# Interface replacements in a nanobody against a Pseudomonas M10 metallopeptidase domain protein

Target sequence: LRGGGGADVFVYDKASDSTVANADLITDFVSGRDRIDLTGLSQDTRTQLRLVHAYTGRAGDTVVRFNAYSNRYFVAIDLTGDGQTDFLLKSTRVIRPQDISGLTTSRYASG

Starting nanobody (VHH) sequence: QVQLVESGGGLVQPGRSLRLSCAASGYISSINYLAWYRQAPGKQRELVASIRSNGNTFYADSVKGRFTISRDNGKNTVYLQMNSLKPEDTAVYYCNVNGYDYWGQGTQVTVSS

Structure prediction before any mutation:
Amino acid sequence: LRGGGGADVFVYDKASDSTVANADLITDFVSGRDRIDLTGLSQDTRTQLRLVHAYTGRAGDTVVRFNAYSNRYFVAIDLTGDGQTDFLLKSTRVIRPQDISGLTTSRYASG
Amino acid sequence: QVQLVESGGGLVQPGRSLRLSCAASGYISSINYLAWYRQAPGKQRELVASIRSNGNTFYADSVKGRFTISRDNGKNTVYLQMNSLKPEDTAVYYCNVNGYDYWGQGTQVTVSS
């Protein structure tokens, strides 16, 4: 997926919009300008998304990482709490947790 | 970083068996879900089998009764026992942890008469 020249919002409303088997790859994301909007996904699944280092077995666990082998960033979400990724999004450019709407990161992570 | 190394593939005749292995290395703070996917030329990757930390398993309809997934307790190793192989099982097989975007090179399975 590619956004335009201005600030873009990449919206995901359903888990099936981007899956492990067939994940979207965003190729021109600009952290700090563009956003990933997961509020619709959170509402559709009735699951509060929460940033974690690794899945804990709780619904809504969300991992944001870099894979140095593929040189890609990814956002993975366990929506059902079974430790399996139900939503997977990839990017060739950095995505930071602050770029993601609908994701709870930290009470004291103020800029 | 996480590395996945698949092995055990090969060229076999229909009706034969193969056992695939996958070793995961690097930082993996928790493993809740291990899976085998496969991808035939020109097709999308598909889930073949998975096993959860509680031992529960899933199998695609096309392999149910013929394939068995298992894991080594306390290790980051998953296996796929493939019996009664068919030409349509021909694919590169990949293992995966938790559905994270970490993939190895896979191991080729070719079933040909």

The target is an M10 family metallopeptidase C-terminal domain-containing protein from Pseudomonas, possibly a single domain of it. Its site combines a largely hydrophobic strand surface (V63, F74, A76 and L88, bordered by R65, N67 and K90) with loops carrying V20, A21, Y55 and the polar stretch from D82 to T85. The starting nanobody lays CDR3 across the strands, meets the polar stretch with all three CDRs, and rests framework residues Y37 and W103 against target V20.

All structures and binding effects described here are inferred by computation, not observed in experiments. Numbering is sequential along each chain and follows no antibody scheme. Every replacement is in the binder, and each variant is compared with the reference, the best design up to that point.

## Y33K and N98R

Together, Y33K and N98R are predicted to destabilize the complex greatly. In the reference, binder Y33 hydrogen-bonds to target Q84, while binder N98 lies against target Y55 and pairs its backbone with that of T85. The variant has no reliable pose, perhaps because two long, positive side chains fit poorly among these close contacts.

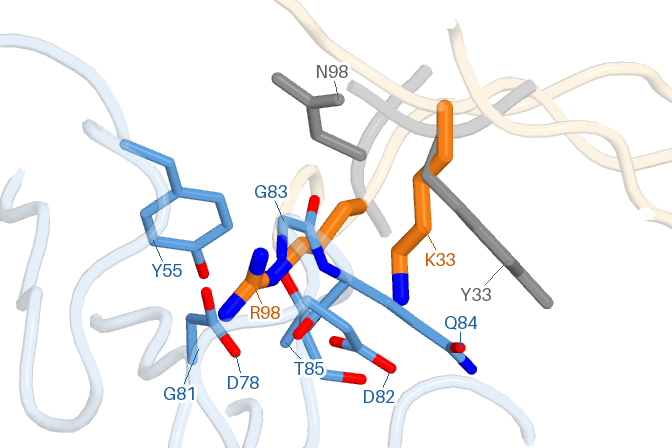
Y33K and N98R, laid onto the reference pose near target Y55, Q84 and T85, with old side chains gray, new ones orange and target residues blue. Here and below, any dashes link polar atoms that lie close in one sampled model; the text follows the consensus of the predictions, so the two can differ.

## G99Y and D101R

A large destabilization is predicted for G99Y with D101R. Binder G99 makes a backbone hydrogen bond to target T85, and binder D101 sits against target F74, L88 and K90. No dependable binding mode emerges. Tyrosine may crowd the glycine's position, and arginine would bring a positive charge near the target's lysine.

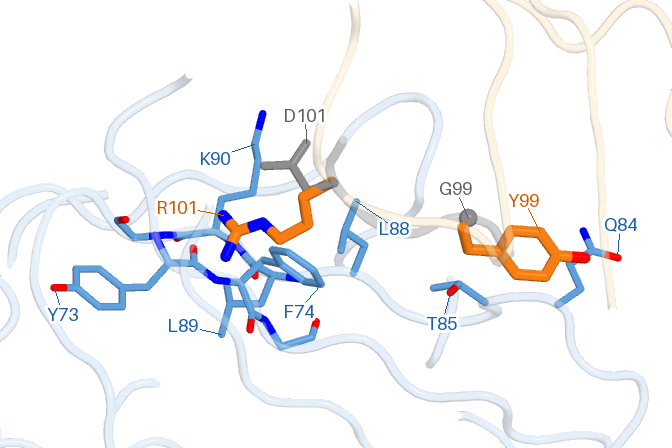
G99Y and D101R, overlaid on the reference pose beside target F74, T85, L88 and K90.

## Y33N and F58N

Y33N and F58N are predicted to stabilize the complex. Binder N33 keeps the tyrosine's hydrogen bond and packing with target Q84, and binder Y37 gains a hydrogen bond to the same glutamine. A compact amide therefore seems sufficient at this polar loop. Binder position 58 makes no lasting contact before or after, though it may still contribute. Both replacements are carried forward in the new reference.

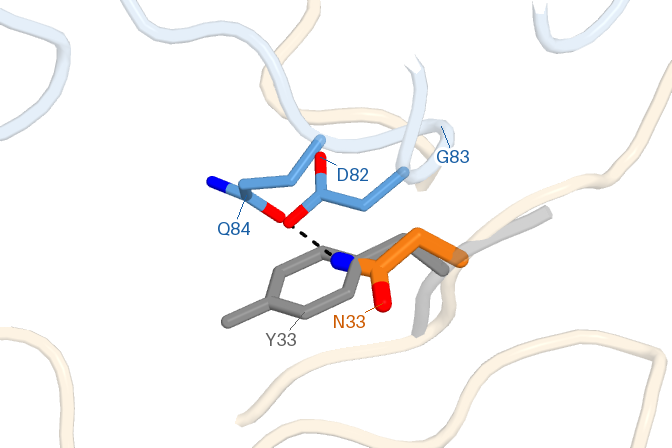
Y33N beside target D82, G83 and Q84.

## Y100Q and D101E

The variant with Y100Q and D101E is predicted to form a far less stable complex. Binder Y100 lies on target Y55, V63, F74 and A76, a nonpolar patch that glutamine would probably cover poorly. Glutamate keeps the charge of binder D101 but adds length. The variant cannot be placed with confidence, and either change could be responsible.

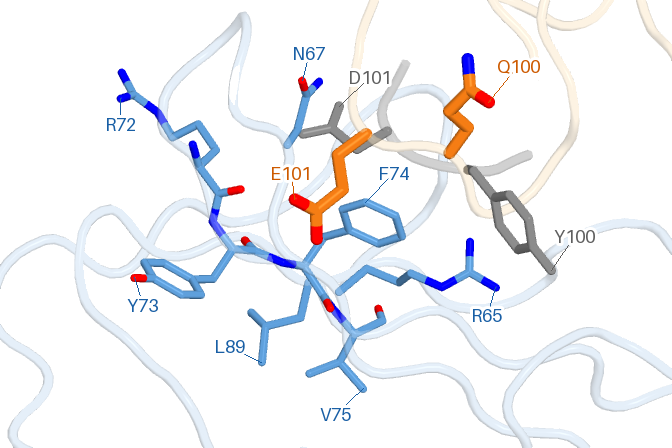
Y100Q and D101E, superimposed on the reference pose near target R65, N67 and F74.

## N32S and Y100F

N32S with Y100F is predicted to leave stability about unchanged. Binder F100 covers the same target residues as the tyrosine, suggesting that the ring matters more than its hydroxyl. Binder S32 gives up the contact with target G83. Elsewhere, binder Y27 gains packing against target R65, and binder Y37 loses its bond to target Q84. The reference stays as it is.

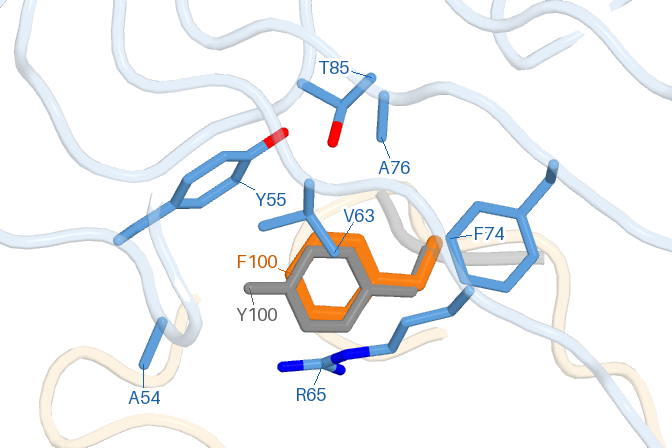
Y100F among target Y55, V63, F74 and A76.

## Y100L and D101I

Combining Y100L with D101I is predicted to destabilize the complex severely. The original residues both touch target F74, and without them no convincing pose is found. Hydrophobicity alone seems insufficient: leucine lacks the flat ring, and isoleucine removes a negative charge beside target K90.

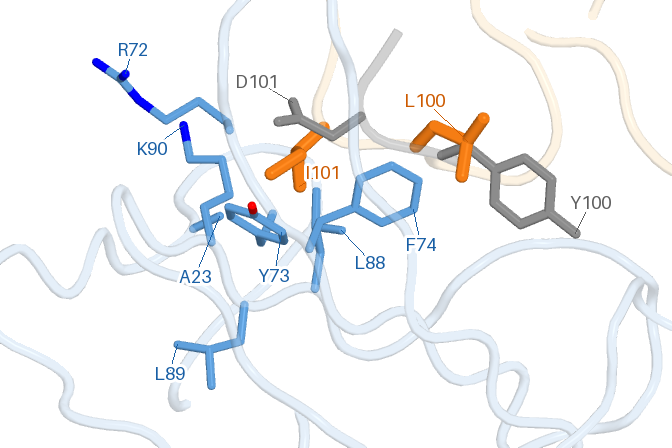
Y100L and D101I, laid onto the reference pose by target F74, L88 and K90.

## N32D and Y100H

For N32D with Y100H, the prediction is strong destabilization. In the reference, binder N32 touches target G83 and binder Y100 covers the nonpolar patch, but the variant's placement is uncertain. Histidine, although aromatic, may be too small and polar for that patch, and aspartate may be costly to bury against the target's backbone.

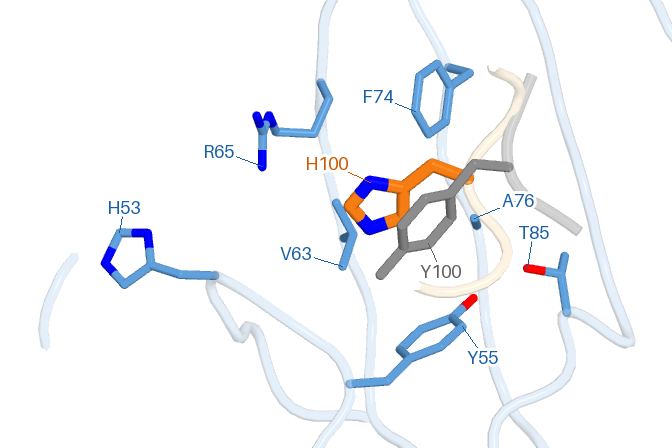
Y100H with target Y55, V63, F74 and A76.

## S29L and N32S

S29L and N32S are predicted to destabilize the complex. Binder S29 only grazes target A54 and R65, whereas leucine packs against A54, and binder S32 here retains contact with target G83. Binder Q3 gains a hydrogen bond to target Y69, while binder Q1 loses its contacts with target F66 and N67. These mixed changes do not clearly explain the result.

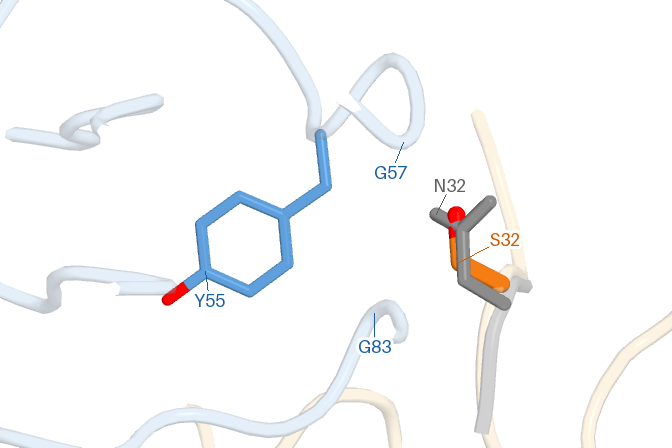
N32S near target Y55, G57 and G83.

## N32I and N98G

A less stable complex is predicted with N32I and N98G. Binder I32 reaches target T56 as well as G83. Binder G98 preserves the backbone bonds to target T85 but loses the packing against Y55. Binder N33 trades its hydrogen bond to target Q84 for one to the D82 backbone, and binder Y100 leaves target A76. Lost packing and a more flexible CDR3 may outweigh the new peripheral contacts.

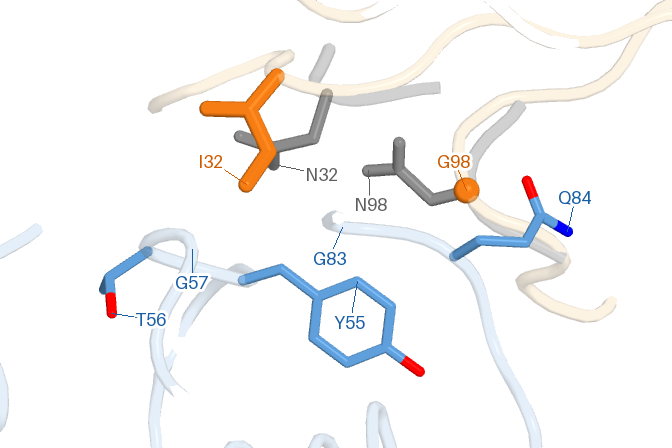
N32I and N98G beside target Y55, T56, G83 and Q84.

## Y100R and D101G

Y100R plus D101G is predicted to destabilize the complex greatly. Arginine puts a charge where binder Y100 meets nonpolar surface, and glycine removes the side chain next to target F74, L88 and K90. Both are plausible causes, though the variant yields no trustworthy pose to inspect.

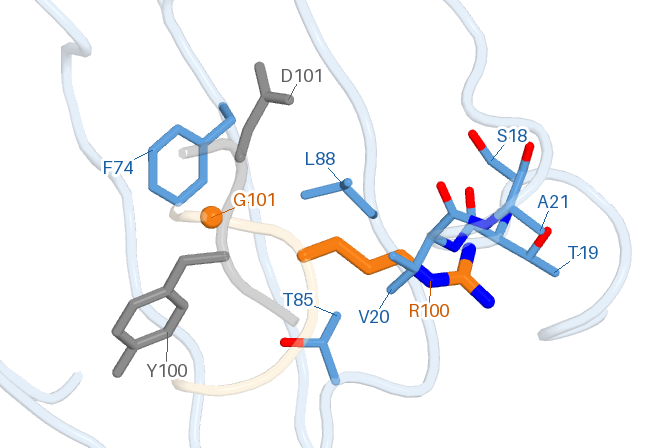
Y100R and D101G, overlaid on the reference pose with target V20, F74, T85 and L88.

## S30L and G99D

With S30L and G99D, predicted stability falls sharply. Binder S30 hydrogen-bonds to the backbone of target Y55, which a leucine side chain cannot do. Aspartate may also disturb the close approach of binder G99 to target T85. The variant's own contacts remain unresolved.

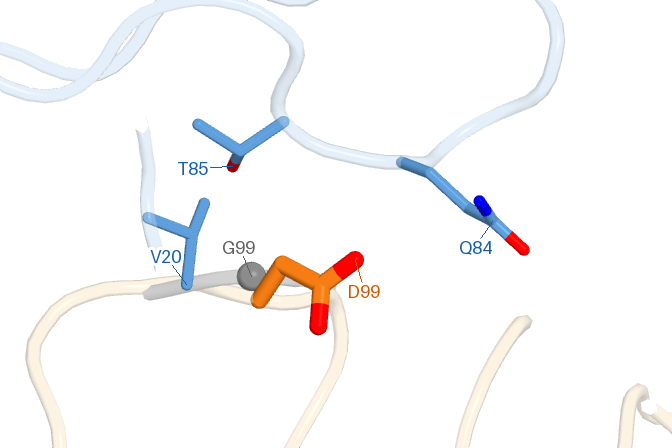
G99D near target V20, Q84 and T85.

## N32D and Y102L

The pair N32D and Y102L is predicted to destabilize the complex severely. Binder Y102 rests on target N67 and F74, so leucine would forfeit a contact between aromatic residues. No reliable pose results, but the same is true of the earlier variant containing N32D, so the charge near target G83 could equally be responsible.

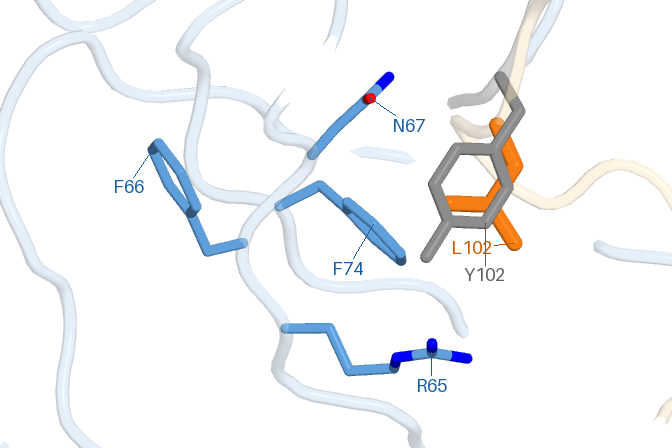
Y102L beside target R65, F66, N67 and F74.

## R52D and G99W

Strong destabilization is predicted when R52D accompanies G99W. Binder R52 touches target D82 and hydrogen-bonds to its backbone, so aspartate would bring like charges together. Tryptophan adds great bulk where binder G99 approaches target T85. Either could explain why the nanobody finds no well-defined position.

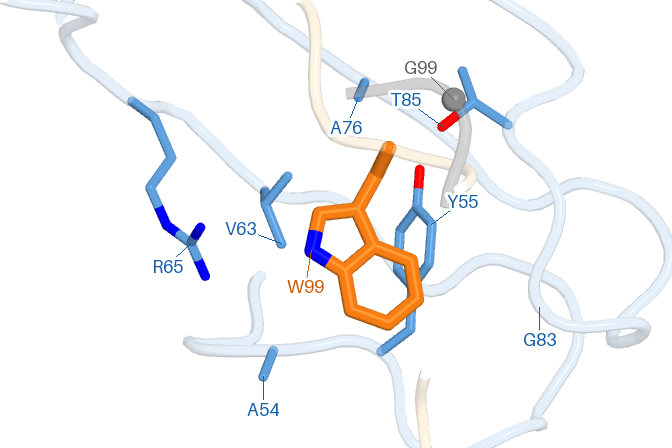
G99W, superimposed on the reference pose among target Y55, V63, A76 and T85.

## A35T and Y100Q

A35T and Y100Q are predicted to make the complex far less stable. Binder A35 only brushes target Q84, whereas binder Y100 is central to the packing. The pose becomes uncertain even with binder D101 intact, which points toward the missing ring, although threonine could also disturb the nanobody's own structure.

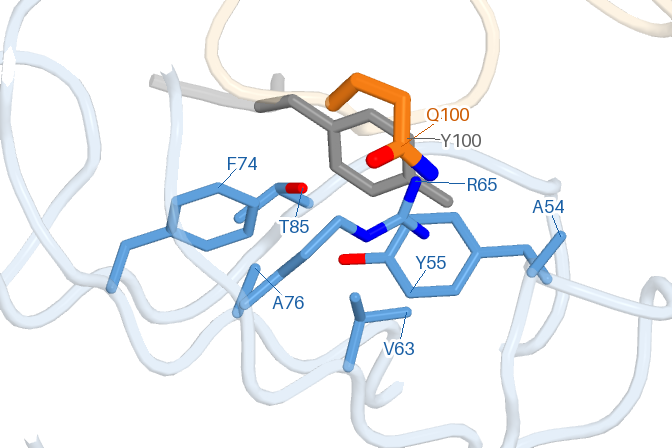
Y100Q with target Y55, V63, F74 and A76.

## L34V and R52K

Together, L34V and R52K are predicted to stabilize the complex. Binder K52 forms a salt bridge with target D82, where the reference's arginine bonds to the backbone. Lysine may place its charge better for this acidic residue. Binder position 34 has no persistent target contact in either form, but valine could act indirectly, so the credit belongs to the pair. Binder Y37 gains packing against target A21 and loses its bond to Q84, while binder Q1 releases target F66 and N67. This variant becomes the reference.

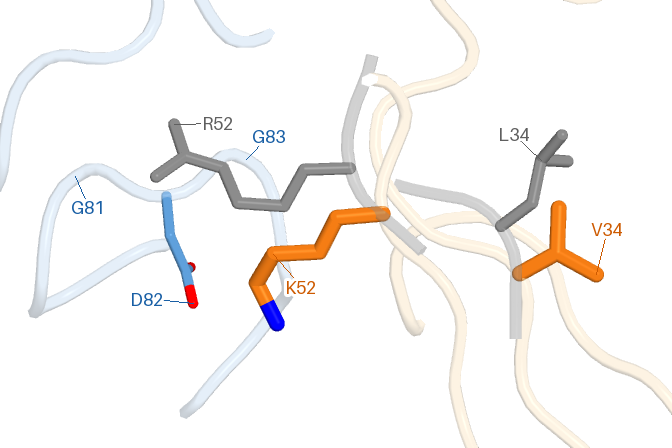
L34V and R52K with target G81, D82 and G83.

## S30A and D101S

S30A with D101S is predicted to destabilize the complex greatly. In this reference, binder S30 has only a glancing contact with target Y55, while binder D101 lies against target F74, L88 and K90 and bonds through its backbone to N67. The lack of a credible pose thus more likely reflects losing the aspartate, although that replacement is not isolated.

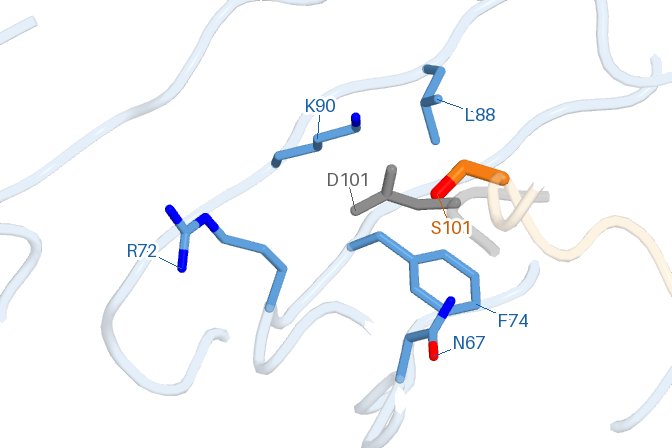
D101S among target N67, F74, L88 and K90.

## Y100Q and D101L

A far less stable complex is predicted for Y100Q and D101L. Binder Y100 now covers target Y55, R65, F74 and A76. The variant cannot be placed reliably, suggesting that a hydrophobic side chain at the next position does not make up for losing both ring and charge.

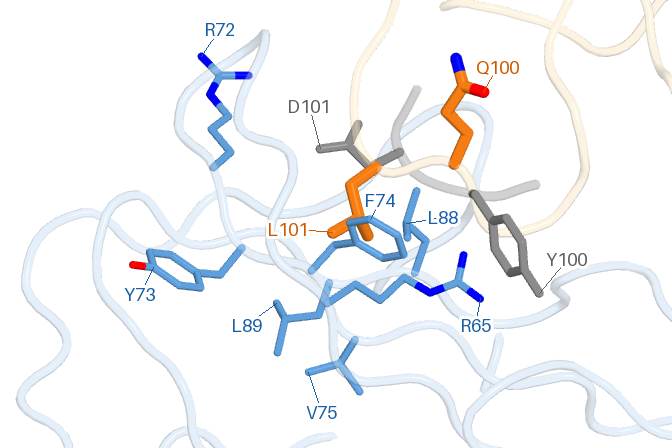
Y100Q and D101L, laid onto the reference pose near target R65, F74 and L88.

## N96Q and Y100N

Introducing N96Q and Y100N is predicted to destabilize the complex severely. Binder N96 scarcely reaches target V20, while binder Y100 spans the patch around target Y55 and F74. The new contacts are uncertain, but a short, polar asparagine probably cannot stand in for that ring.

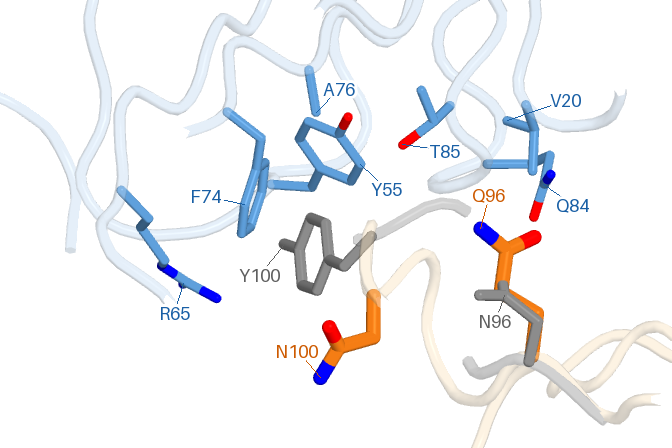
N96Q and Y100N, overlaid on the reference pose with target V20, Y55, F74 and A76.

## G99T and Y100L

G99T and Y100L bring a large predicted destabilization. Branched threonine may restrict the backbone shape that lets binder G99 bond to target T85, and leucine removes the aromatic surface of binder Y100. No dependable pose emerges, and the reference is retained.

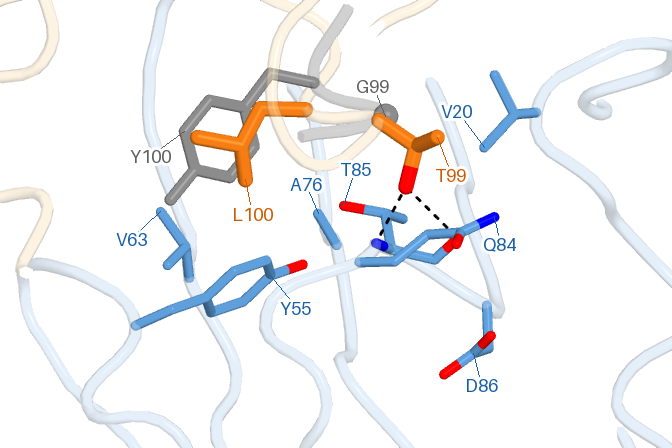
G99T and Y100L near target Y55, V63, A76 and T85.

## The resulting design: Y33N, L34V, R52K and F58N

Best overall sequence: QVQLVESGGGLVQPGRSLRLSCAASGYISSINNVAWYRQAPGKQRELVASIKSNGNTNYADSVKGRFTISRDNGKNTVYLQMNSLKPEDTAVYYCNVNGYDYWGQGTQVTVSS

These replacements together are predicted to stabilize the complex greatly relative to the starting nanobody, with moderate confidence in the modelled interface. The CDR3 sequence is unchanged.

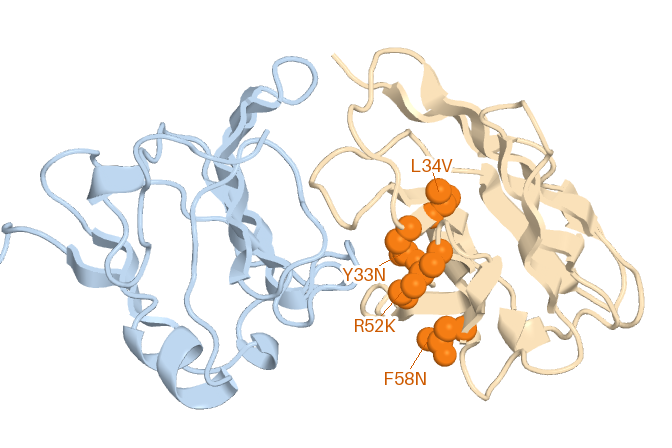
The whole final complex, with the target pale blue, the binder pale orange and the side chains of Y33N, L34V, R52K and F58N as orange spheres.

## What this target wants from a binder

The predictions favor an interface carried by binder residues 98 to 102. N98 packs against target Y55 and, along with a small, flexible G99, makes backbone bonds to target T85. Binder position 100 suits tyrosine or phenylalanine over target Y55, F74 and A76. Aspartate is favored at binder position 101, near target L88 and K90, and tyrosine at 102, against target N67 and F74.

Around this core, the predictions favor a compact hydrogen-bonding side chain at binder position 33, facing target Q84, and lysine at binder position 52, facing target D82. These come with F58N and L34V respectively, and because every replacement is tested in a pair, individual preferences remain inferences. Binder Y37 and W103 provide aromatic cover for target V20.

The predictions argue against enlarging binder G99, putting an aliphatic, charged or smaller polar residue at 100, replacing D101, or placing an acid at 32 or 52. Every variant with one of those changes is predicted to destabilize the complex greatly.